Designing a minibinder against Cas2

The target is the CRISPR-associated endonuclease Cas2 from Pseudomonadota.

Target sequence: MAALLVTYDLNSPGQRHADLLEFLKKTFAWAKLSESSYAISTNKTPAQVFAQLKPYIDKNDQIYVLTLNRPYIGQGKKAVNDWLEQHL

Starting binder sequence: DEEKKRKVKELGKEFRELAKKARKVPKLSDLADLLEGYANLNENYEPDDDRTIALSLPGVPGITASDLKNDPEIRELYEEAIRLNEEEKKVLQ

Here is the predicted structure of the unmutated complex.
């Protein structure tokens, strides 16, 4: 299992954004880092996850899937920090 | 709570002192950056039911398994950083 960051900027959010989030939350263990950034736990590669996200994104959208690794430093929600401790 | 804030500030001083020691060792410059940044987070810490600070050290760039095995200075500084971080996790609970 690995931790990946899914981060995006959708030009016309609305229903596609809601569908994207429903897919991520239903499919993976997740932590919300921001309204537009989610950490997920999966045995899939970034390329495999990106392929699964493609139906929800338009050619003008910005989206990246990045591998998350230790070390890290930060501040935020306790639940998010606990998630990172567990899944990274 | 005021006791948690005090303990976090005390640990911040320990992180900062350890950062200074790590800074003297060239291979530990990335560790020193992490420890100094974390000391700053400790200094500004305010207790909160929903929010906290975090540092995770395994995988620090520039430190190899061979370094930890063969260089006592690197090993001791790295292990102390791990120990301080584990102590702080208990305080932050």
């Amino acid at each position: 299992m690995a931790a990946l960051l899914v981060t995006y900027d959708l030009n016309s959010p609305g229903q596609r954004h809601a569908d994207l989030l429903e897919f991520l939350k239903k499919t993976f263990a997740w932590a919300k880092l921001s309204e537009s950034s989610y950490a997920i736990s999966t045995n899939k590669t970034p390329a495999q996850v990106f392929a699964q996200l493609k139906p929800y994104i338009d050619k003008n959208d910005q989206i990246y899937v990045l591998t998350l690794n230790r070390p890290y430093i930060g501040q935020g929600k306790k639940a998010v920090n606990d998630w990172l401790e567990q899944h990274l | 709570d005021e006791e948690k804030k005090r303990k976090v500030k005390e640990l911040g001083k320990e992180f900062r002192e350890l950062a200074k020691k790590a800074r003297k060792v060239p291979k530990l410059s990335d560790l020193a950056d992490l420890l100094e940044g974390y000391a700053n987070l400790n200094e500004n810490y305010e207790p909160d039911d929903d929010r906290t600070i975090a540092l995770s050290l395994p995988g620090v760039p520039g430190i190899t398994a061979s370094d930890l095995k063969n260089d006592p200075e690197i090993r001791e500084l790295y292990e102390e950083a791990i120990r301080l971080n584990e102590e702080e996790k208990k305080v932050l609970q």

Every structure and binding outcome here is a computed prediction, and none has been measured.

Problem: Is binding to the target preserved in the L34T variant?

Solution: No, predicted binding is greatly reduced, and the starting design stays. Leu34, in the binder's second helix, rests against the target's Pro71 and Ile73. With threonine there, the binder cannot be reliably placed on the target. A shorter, more polar side chain probably covers this hydrophobic patch poorly.

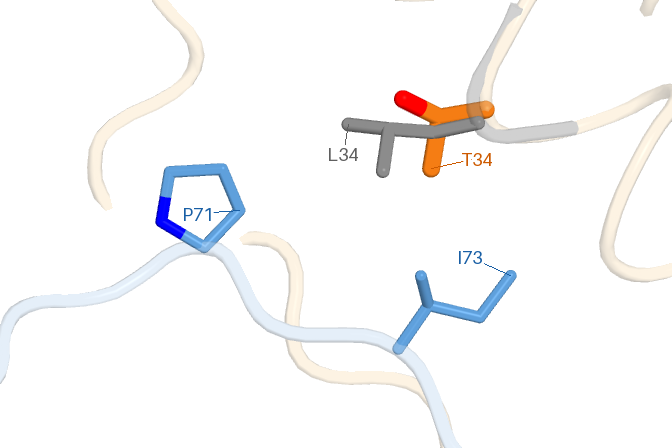
L34T is shown near the target's Pro71 and Ile73, with the old side chain gray, the new one orange and target residues blue. Dashes in these pictures mark polar contacts in a single prediction; a bond that most other predictions lack is treated as absent in the text.

Problem: Say what P58E does to the interaction with the target.

Solution: It tightens the predicted interaction, and the edit is carried forward. Pro58, in a binder loop, lies against the target's Arg70. Glutamate keeps that contact and adds a salt bridge. The bridge need not be the cause, since replacing rigid proline with a long, flexible residue may itself help the loop settle.

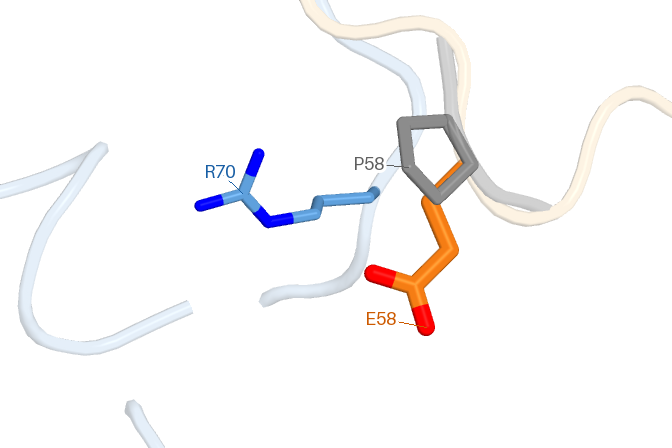
P58E is shown beside the target's Arg70.

Problem: Following D49Q, how does the binder compare with the best design so far?

Solution: It is predicted to bind comparably, so the edit is not kept. The binder's loop residue Asp49 makes a backbone hydrogen bond to the target's Lys78, whereas glutamine has no lasting contact. Meanwhile, the binder's Thr52 gains a backbone hydrogen bond to the target's Asn81, which may offset the loss.

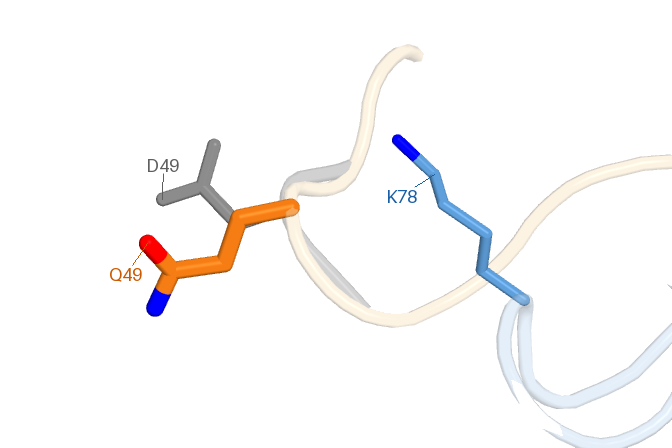
D49Q is shown with the target's Lys78.

Problem: Does the L41I variant preserve binding?

Solution: No, modelled binding is reduced, and leucine stays. From the binder's second helix, Leu41 touches the target's Ile73 and Gly74, but isoleucine reaches only Ile73. The two side chains are equally large and similarly hydrophobic, so shape probably matters: isoleucine branches closer to the backbone.

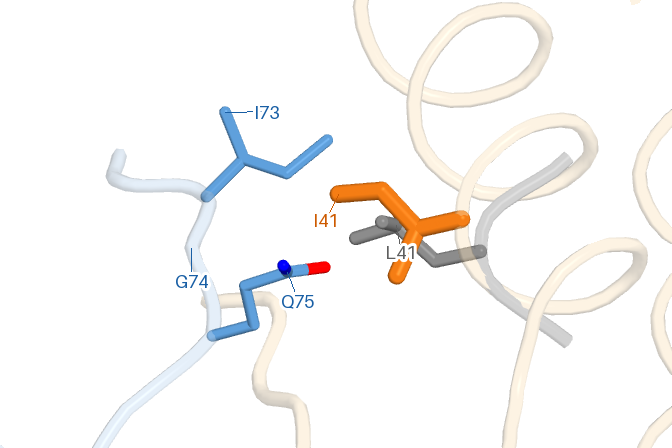
L41I is shown with the target's Ile73, Gly74 and Gln75.

Problem: What do L41F and R51Y together do to the interaction?

Solution: They loosen the predicted interaction severely, and both are dropped. Before the edits, the binder's Leu41 meets the target's Ile73 and Gly74, and Arg51, on the binder's strand, lies over the target's Gly76. Afterward, no dependable arrangement of the complex emerges. A ring may be too bulky at position 41, but the effects of the edits cannot be separated.

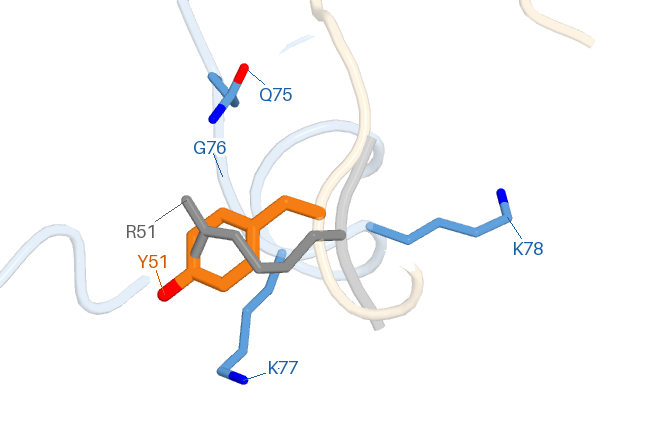
R51Y is shown near the target's Gln75, Gly76, Lys77 and Lys78.

Problem: Following I53F and A54V, how does binding compare with the best design so far?

Solution: It is predicted to be worse, and neither edit is kept. Both sit on the binder's strand. Ile53 only grazes the target's Gly74, Gln75 and Asn81, while phenylalanine leans on Gln75. Valine retains Ala54's backbone hydrogen bond to the target's Gly74 and its contact with Asn81, and also presses against Tyr72, Gly74 and Glu85. The binder's Asp49 loses its bond to the target's Lys78. The added contacts do not explain the decline, and either edit could be responsible.

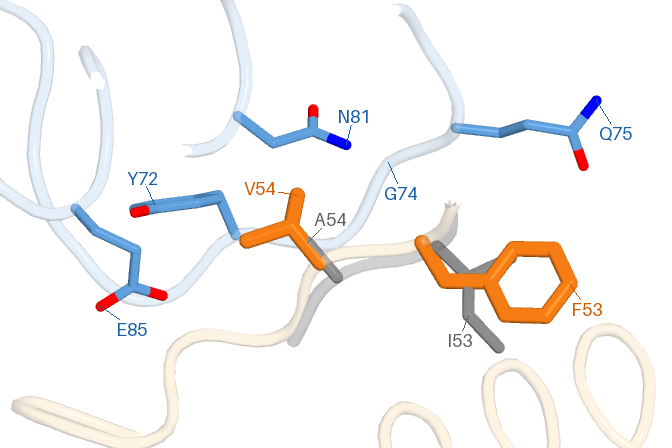
I53F and A54V are shown with the target's Tyr72, Gly74, Gln75, Asn81 and Glu85.

Problem: Is binding preserved with A54F alone?

Solution: No, computed binding is reduced, so the edit is discarded. Phenylalanine keeps the backbone bond to the target's Gly74 and spreads across Tyr72, Gly74, Gln75, Asn81 and Leu84. Touching more of the target is no guarantee of a better fit, and the ring may crowd this partly polar site.

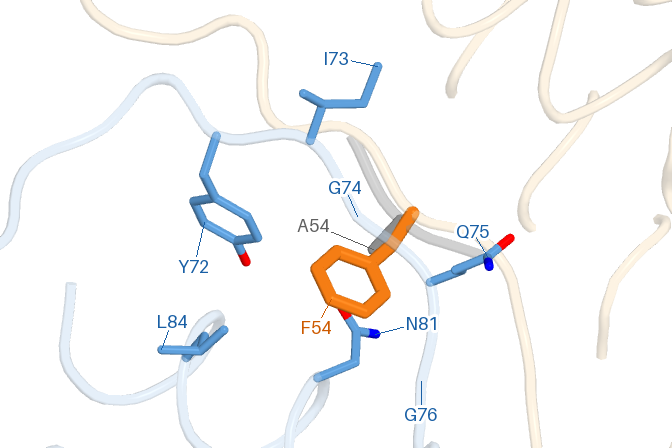
A54F is shown with the target's Tyr72 through Gly76, Asn81 and Leu84.

Problem: Say what L57I does to the interaction.

Solution: Nothing notable; the predicted interaction holds, and leucine stays. Either side chain in this binder loop only brushes the target's Pro71. Elsewhere, the binder's Thr52 gains a backbone bond to the target's Asn81, Asp49 loses its bond to the target's Lys78, and Glu58 lets go of the target's Arg70. The salt bridge therefore seems dispensable.

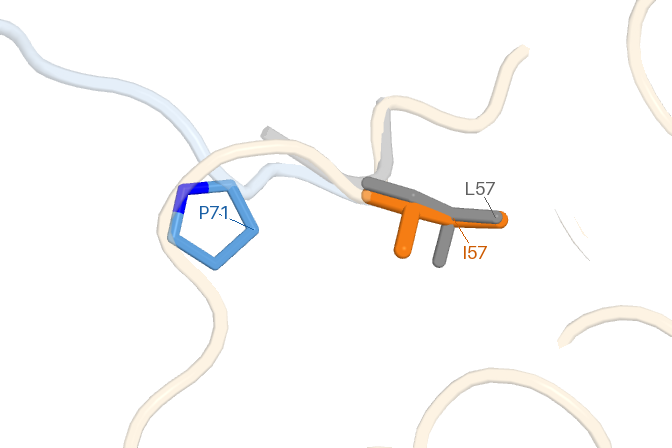
L57I is shown beside the target's Pro71.

Problem: Following D48M and L57I, how does the binder compare with the best design so far?

Solution: It is expected to bind comparably, and the pair is set aside. In the loop before the binder's strand, methionine loses Asp48's backbone hydrogen bond to the target's Lys78, and Asp49 loses its own. Ile57 still just skims the target's Pro71, which the binder's Pro61 no longer touches. These loop contacts appear to contribute little.

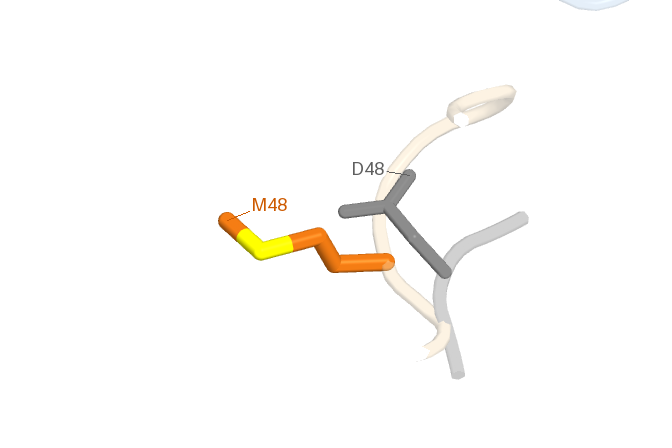
D48M is shown with no target residue close enough to draw.

Problem: Is binding preserved in the G37Y variant?

Solution: No, predicted binding falls sharply, and glycine stays. Gly37, in the binder's second helix, makes only glancing contact with the target's Ile73, yet tyrosine leaves the binder without a credible placement. Glycine probably provides the space that lets the neighboring binder residues Leu34, Tyr38 and Leu41 close around that isoleucine.

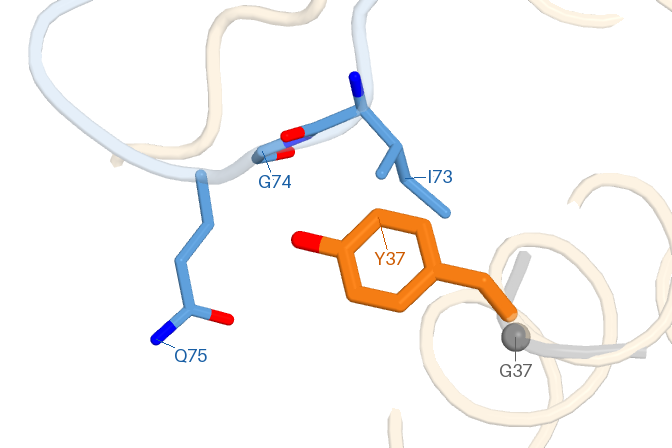
G37Y, laid onto the earlier design's pose, is shown with the target's Ile73, Gly74 and Gln75.

Problem: What does A54T do to the interaction?

Solution: It tightens the modelled interaction and joins P58E in the best design so far. Threonine keeps alanine's backbone bond to the target's Gly74 and contact with Asn81, and now also fits against Tyr72 and Gly74. It likely fills the site without phenylalanine's bulk. Its hydroxyl may also suit these surroundings better than valine's methyl group, although valine was tried only alongside another edit.

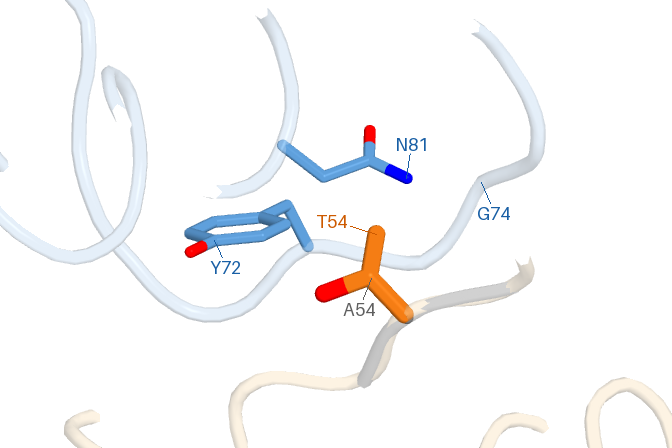
A54T is shown with the target's Tyr72, Gly74 and Asn81.

Problem: Following N40D, how does the binder compare with the best design so far?

Solution: Its predicted binding is comparable, so asparagine stays. Position 40 lies in the binder's second helix, but neither residue there makes sustained contact with the target. The added negative charge presumably has nothing to act on.

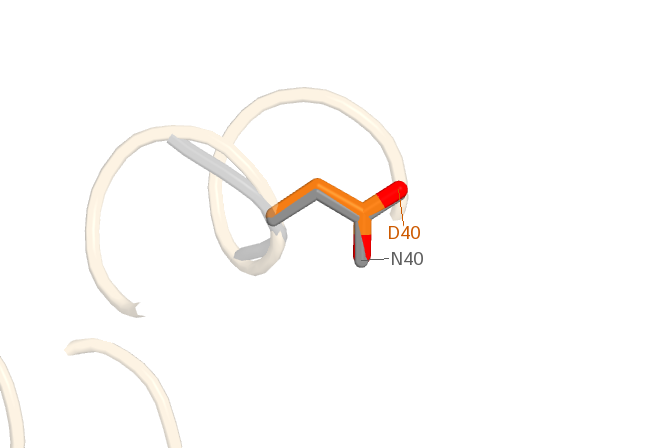
N40D is shown with no target residue near enough to include.

Problem: Is binding preserved when R51W and T52G are made together?

Solution: It is preserved and improved in the prediction, and both edits are carried forward. On the binder's strand, tryptophan extends Arg51's contact with the target's Gly76 to Lys77. Glycine gives up Thr52's contact with the target's Lys78 but retains the backbone bonds to Gly76 and Asn81. A broad ring in place of a positive charge may suit the nearby lysines, and glycine may ease the strand's approach. Neither edit can take the credit alone.

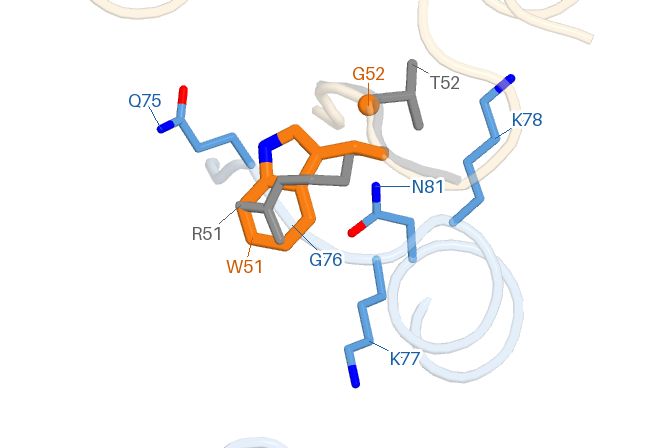
R51W and T52G are shown with the target's Gln75 through Lys78 and Asn81.

Problem: Say what G52L does to the interaction.

Solution: It greatly loosens the predicted interaction, so glycine stays. Leucine keeps the backbone bonds to the target's Gly76 and Asn81 and adds contact with Lys78, while the binder's Lys4 moves away from that like-charged residue. These changes do not account for the loss. One possibility is that a large side chain strains the pairing of the two strands.

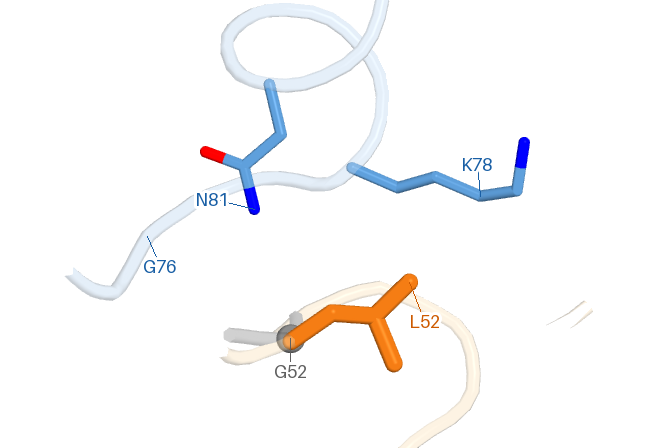
G52L is shown with the target's Gly76, Lys78 and Asn81.

Problem: Following D50Q and L55T, how does binding compare with the best design so far?

Solution: It is computed to be worse, and both edits are dropped. In the binder's loop, Gln50 keeps Asp50's backbone bond to the target's Lys78 but lacks its negative charge. On the strand, Thr55 still touches the target's Ile73, as Leu55 does, and adds a hydrogen bond to the backbone of Tyr72. The binder's Glu58 loses contact with the target's Arg70, and its like-charged Lys89 comes near that arginine. Less favorable charges or thinner hydrophobic cover could each explain the result.

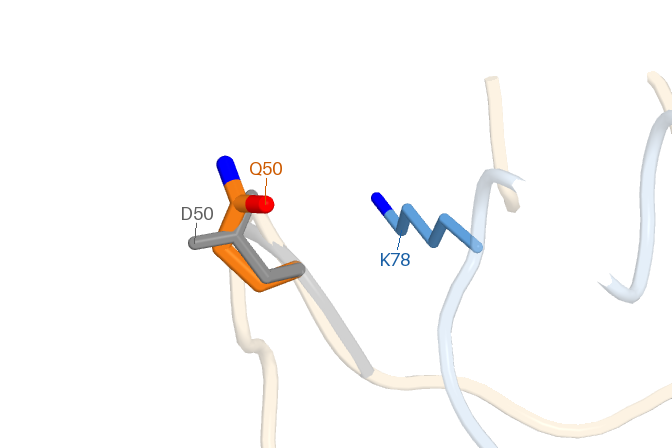
D50Q is shown beside the target's Lys78.

Problem: Is binding preserved with T54S and E58G?

Solution: No, predicted binding is much reduced, and neither edit is kept. Serine on the binder's strand holds the backbone bond to the target's Gly74 and still meets Asn81, but loses threonine's fit against Tyr72 and Gly74. Glycine in the loop scarcely reaches the target's Arg70. Both edits trim side chains that lie against the target, which plausibly explains the drop, though their shares are unknown.

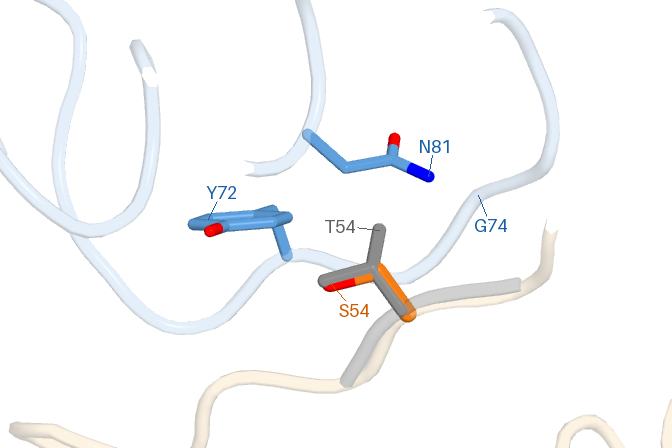
T54S is shown with the target's Tyr72, Gly74 and Asn81.

Problem: What does E58K do to the interaction?

Solution: Nothing notable; the modelled interaction holds, and glutamate stays. Lysine in this binder loop lies along the target's Arg70 just as glutamate does. Since reversing the charge is tolerated, the gain in the second round probably owes more to a long side chain, or to removing proline, than to charge attraction.

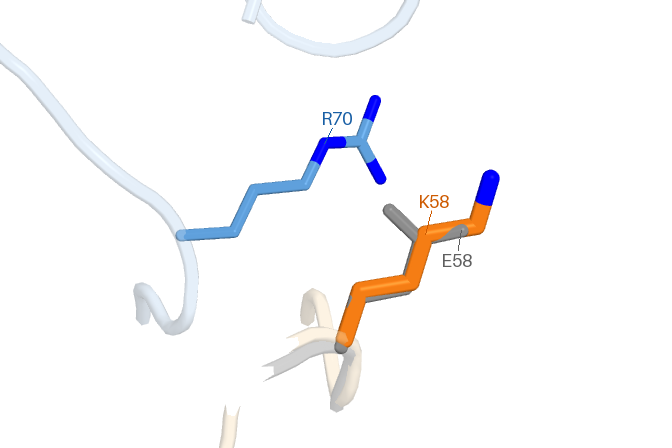
E58K is shown beside the target's Arg70.

Problem: Following L92N, how does the binder compare with the best design so far?

Solution: It is predicted to bind comparably, and the edit is not kept. Leu92, at the end of the binder's fourth helix, only grazes the target's Lys78. Asparagine brings a backbone hydrogen bond to that lysine, and the binder's Lys4 moves away from it. This edge of the interface seems to matter little.

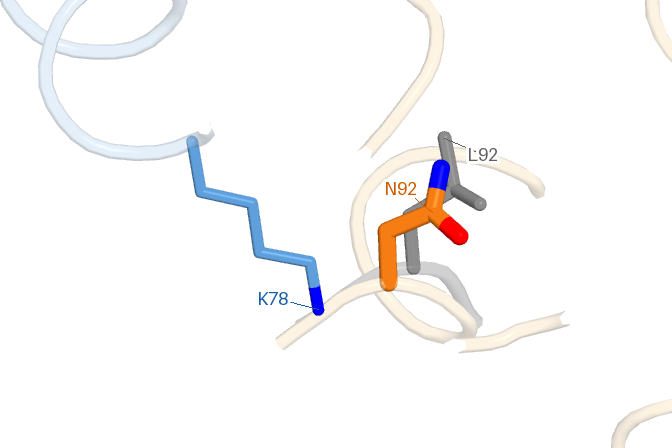
L92N is shown with the target's Lys78.

The best design overall carries R51W, T52G, A54T and P58E. It is predicted to bind far better than the starting design, with a confidently modelled interface.

Final binder sequence: DEEKKRKVKELGKEFRELAKKARKVPKLSDLADLLEGYANLNENYEPDDDWGITLSLEGVPGITASDLKNDPEIRELYEEAIRLNEEEKKVLQ

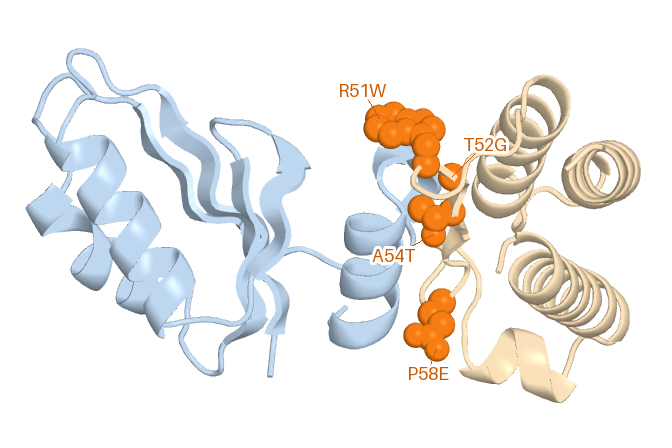
The final complex is shown with the target pale blue, the binder pale orange and the side chains that differ from the start as orange spheres.

The predictions favor a binder that pairs with the target's exposed strand. Backbone hydrogen bonds join binder positions 50, 52, 54 and 56 to the target's Lys78, Gly76, Gly74 and Tyr72, respectively. Along this stretch, they favor tryptophan at 51 together with glycine at 52, and a compact threonine at 54.

They also favor hydrophobic cover for the target's Pro71 and Ile73, supplied by the binder's Leu34, Tyr38, Leu41 and Leu55, with Gly37 leaving room. The target's Arg70 takes a hydrogen bond from the binder's Ser56 and accepts a long side chain of either charge at 58. The binder's Lys89 forms a salt bridge with the target's Glu85, though its importance is untested.

The models disfavor bulk at binder positions 37, 52 and 54, threonine at 34, isoleucine at 41, and shrinking 54 and 58 together. The edits tried at 40, 48, 49, 57 and 92 make little predicted difference, and an extra contact alone is no sign of a better design.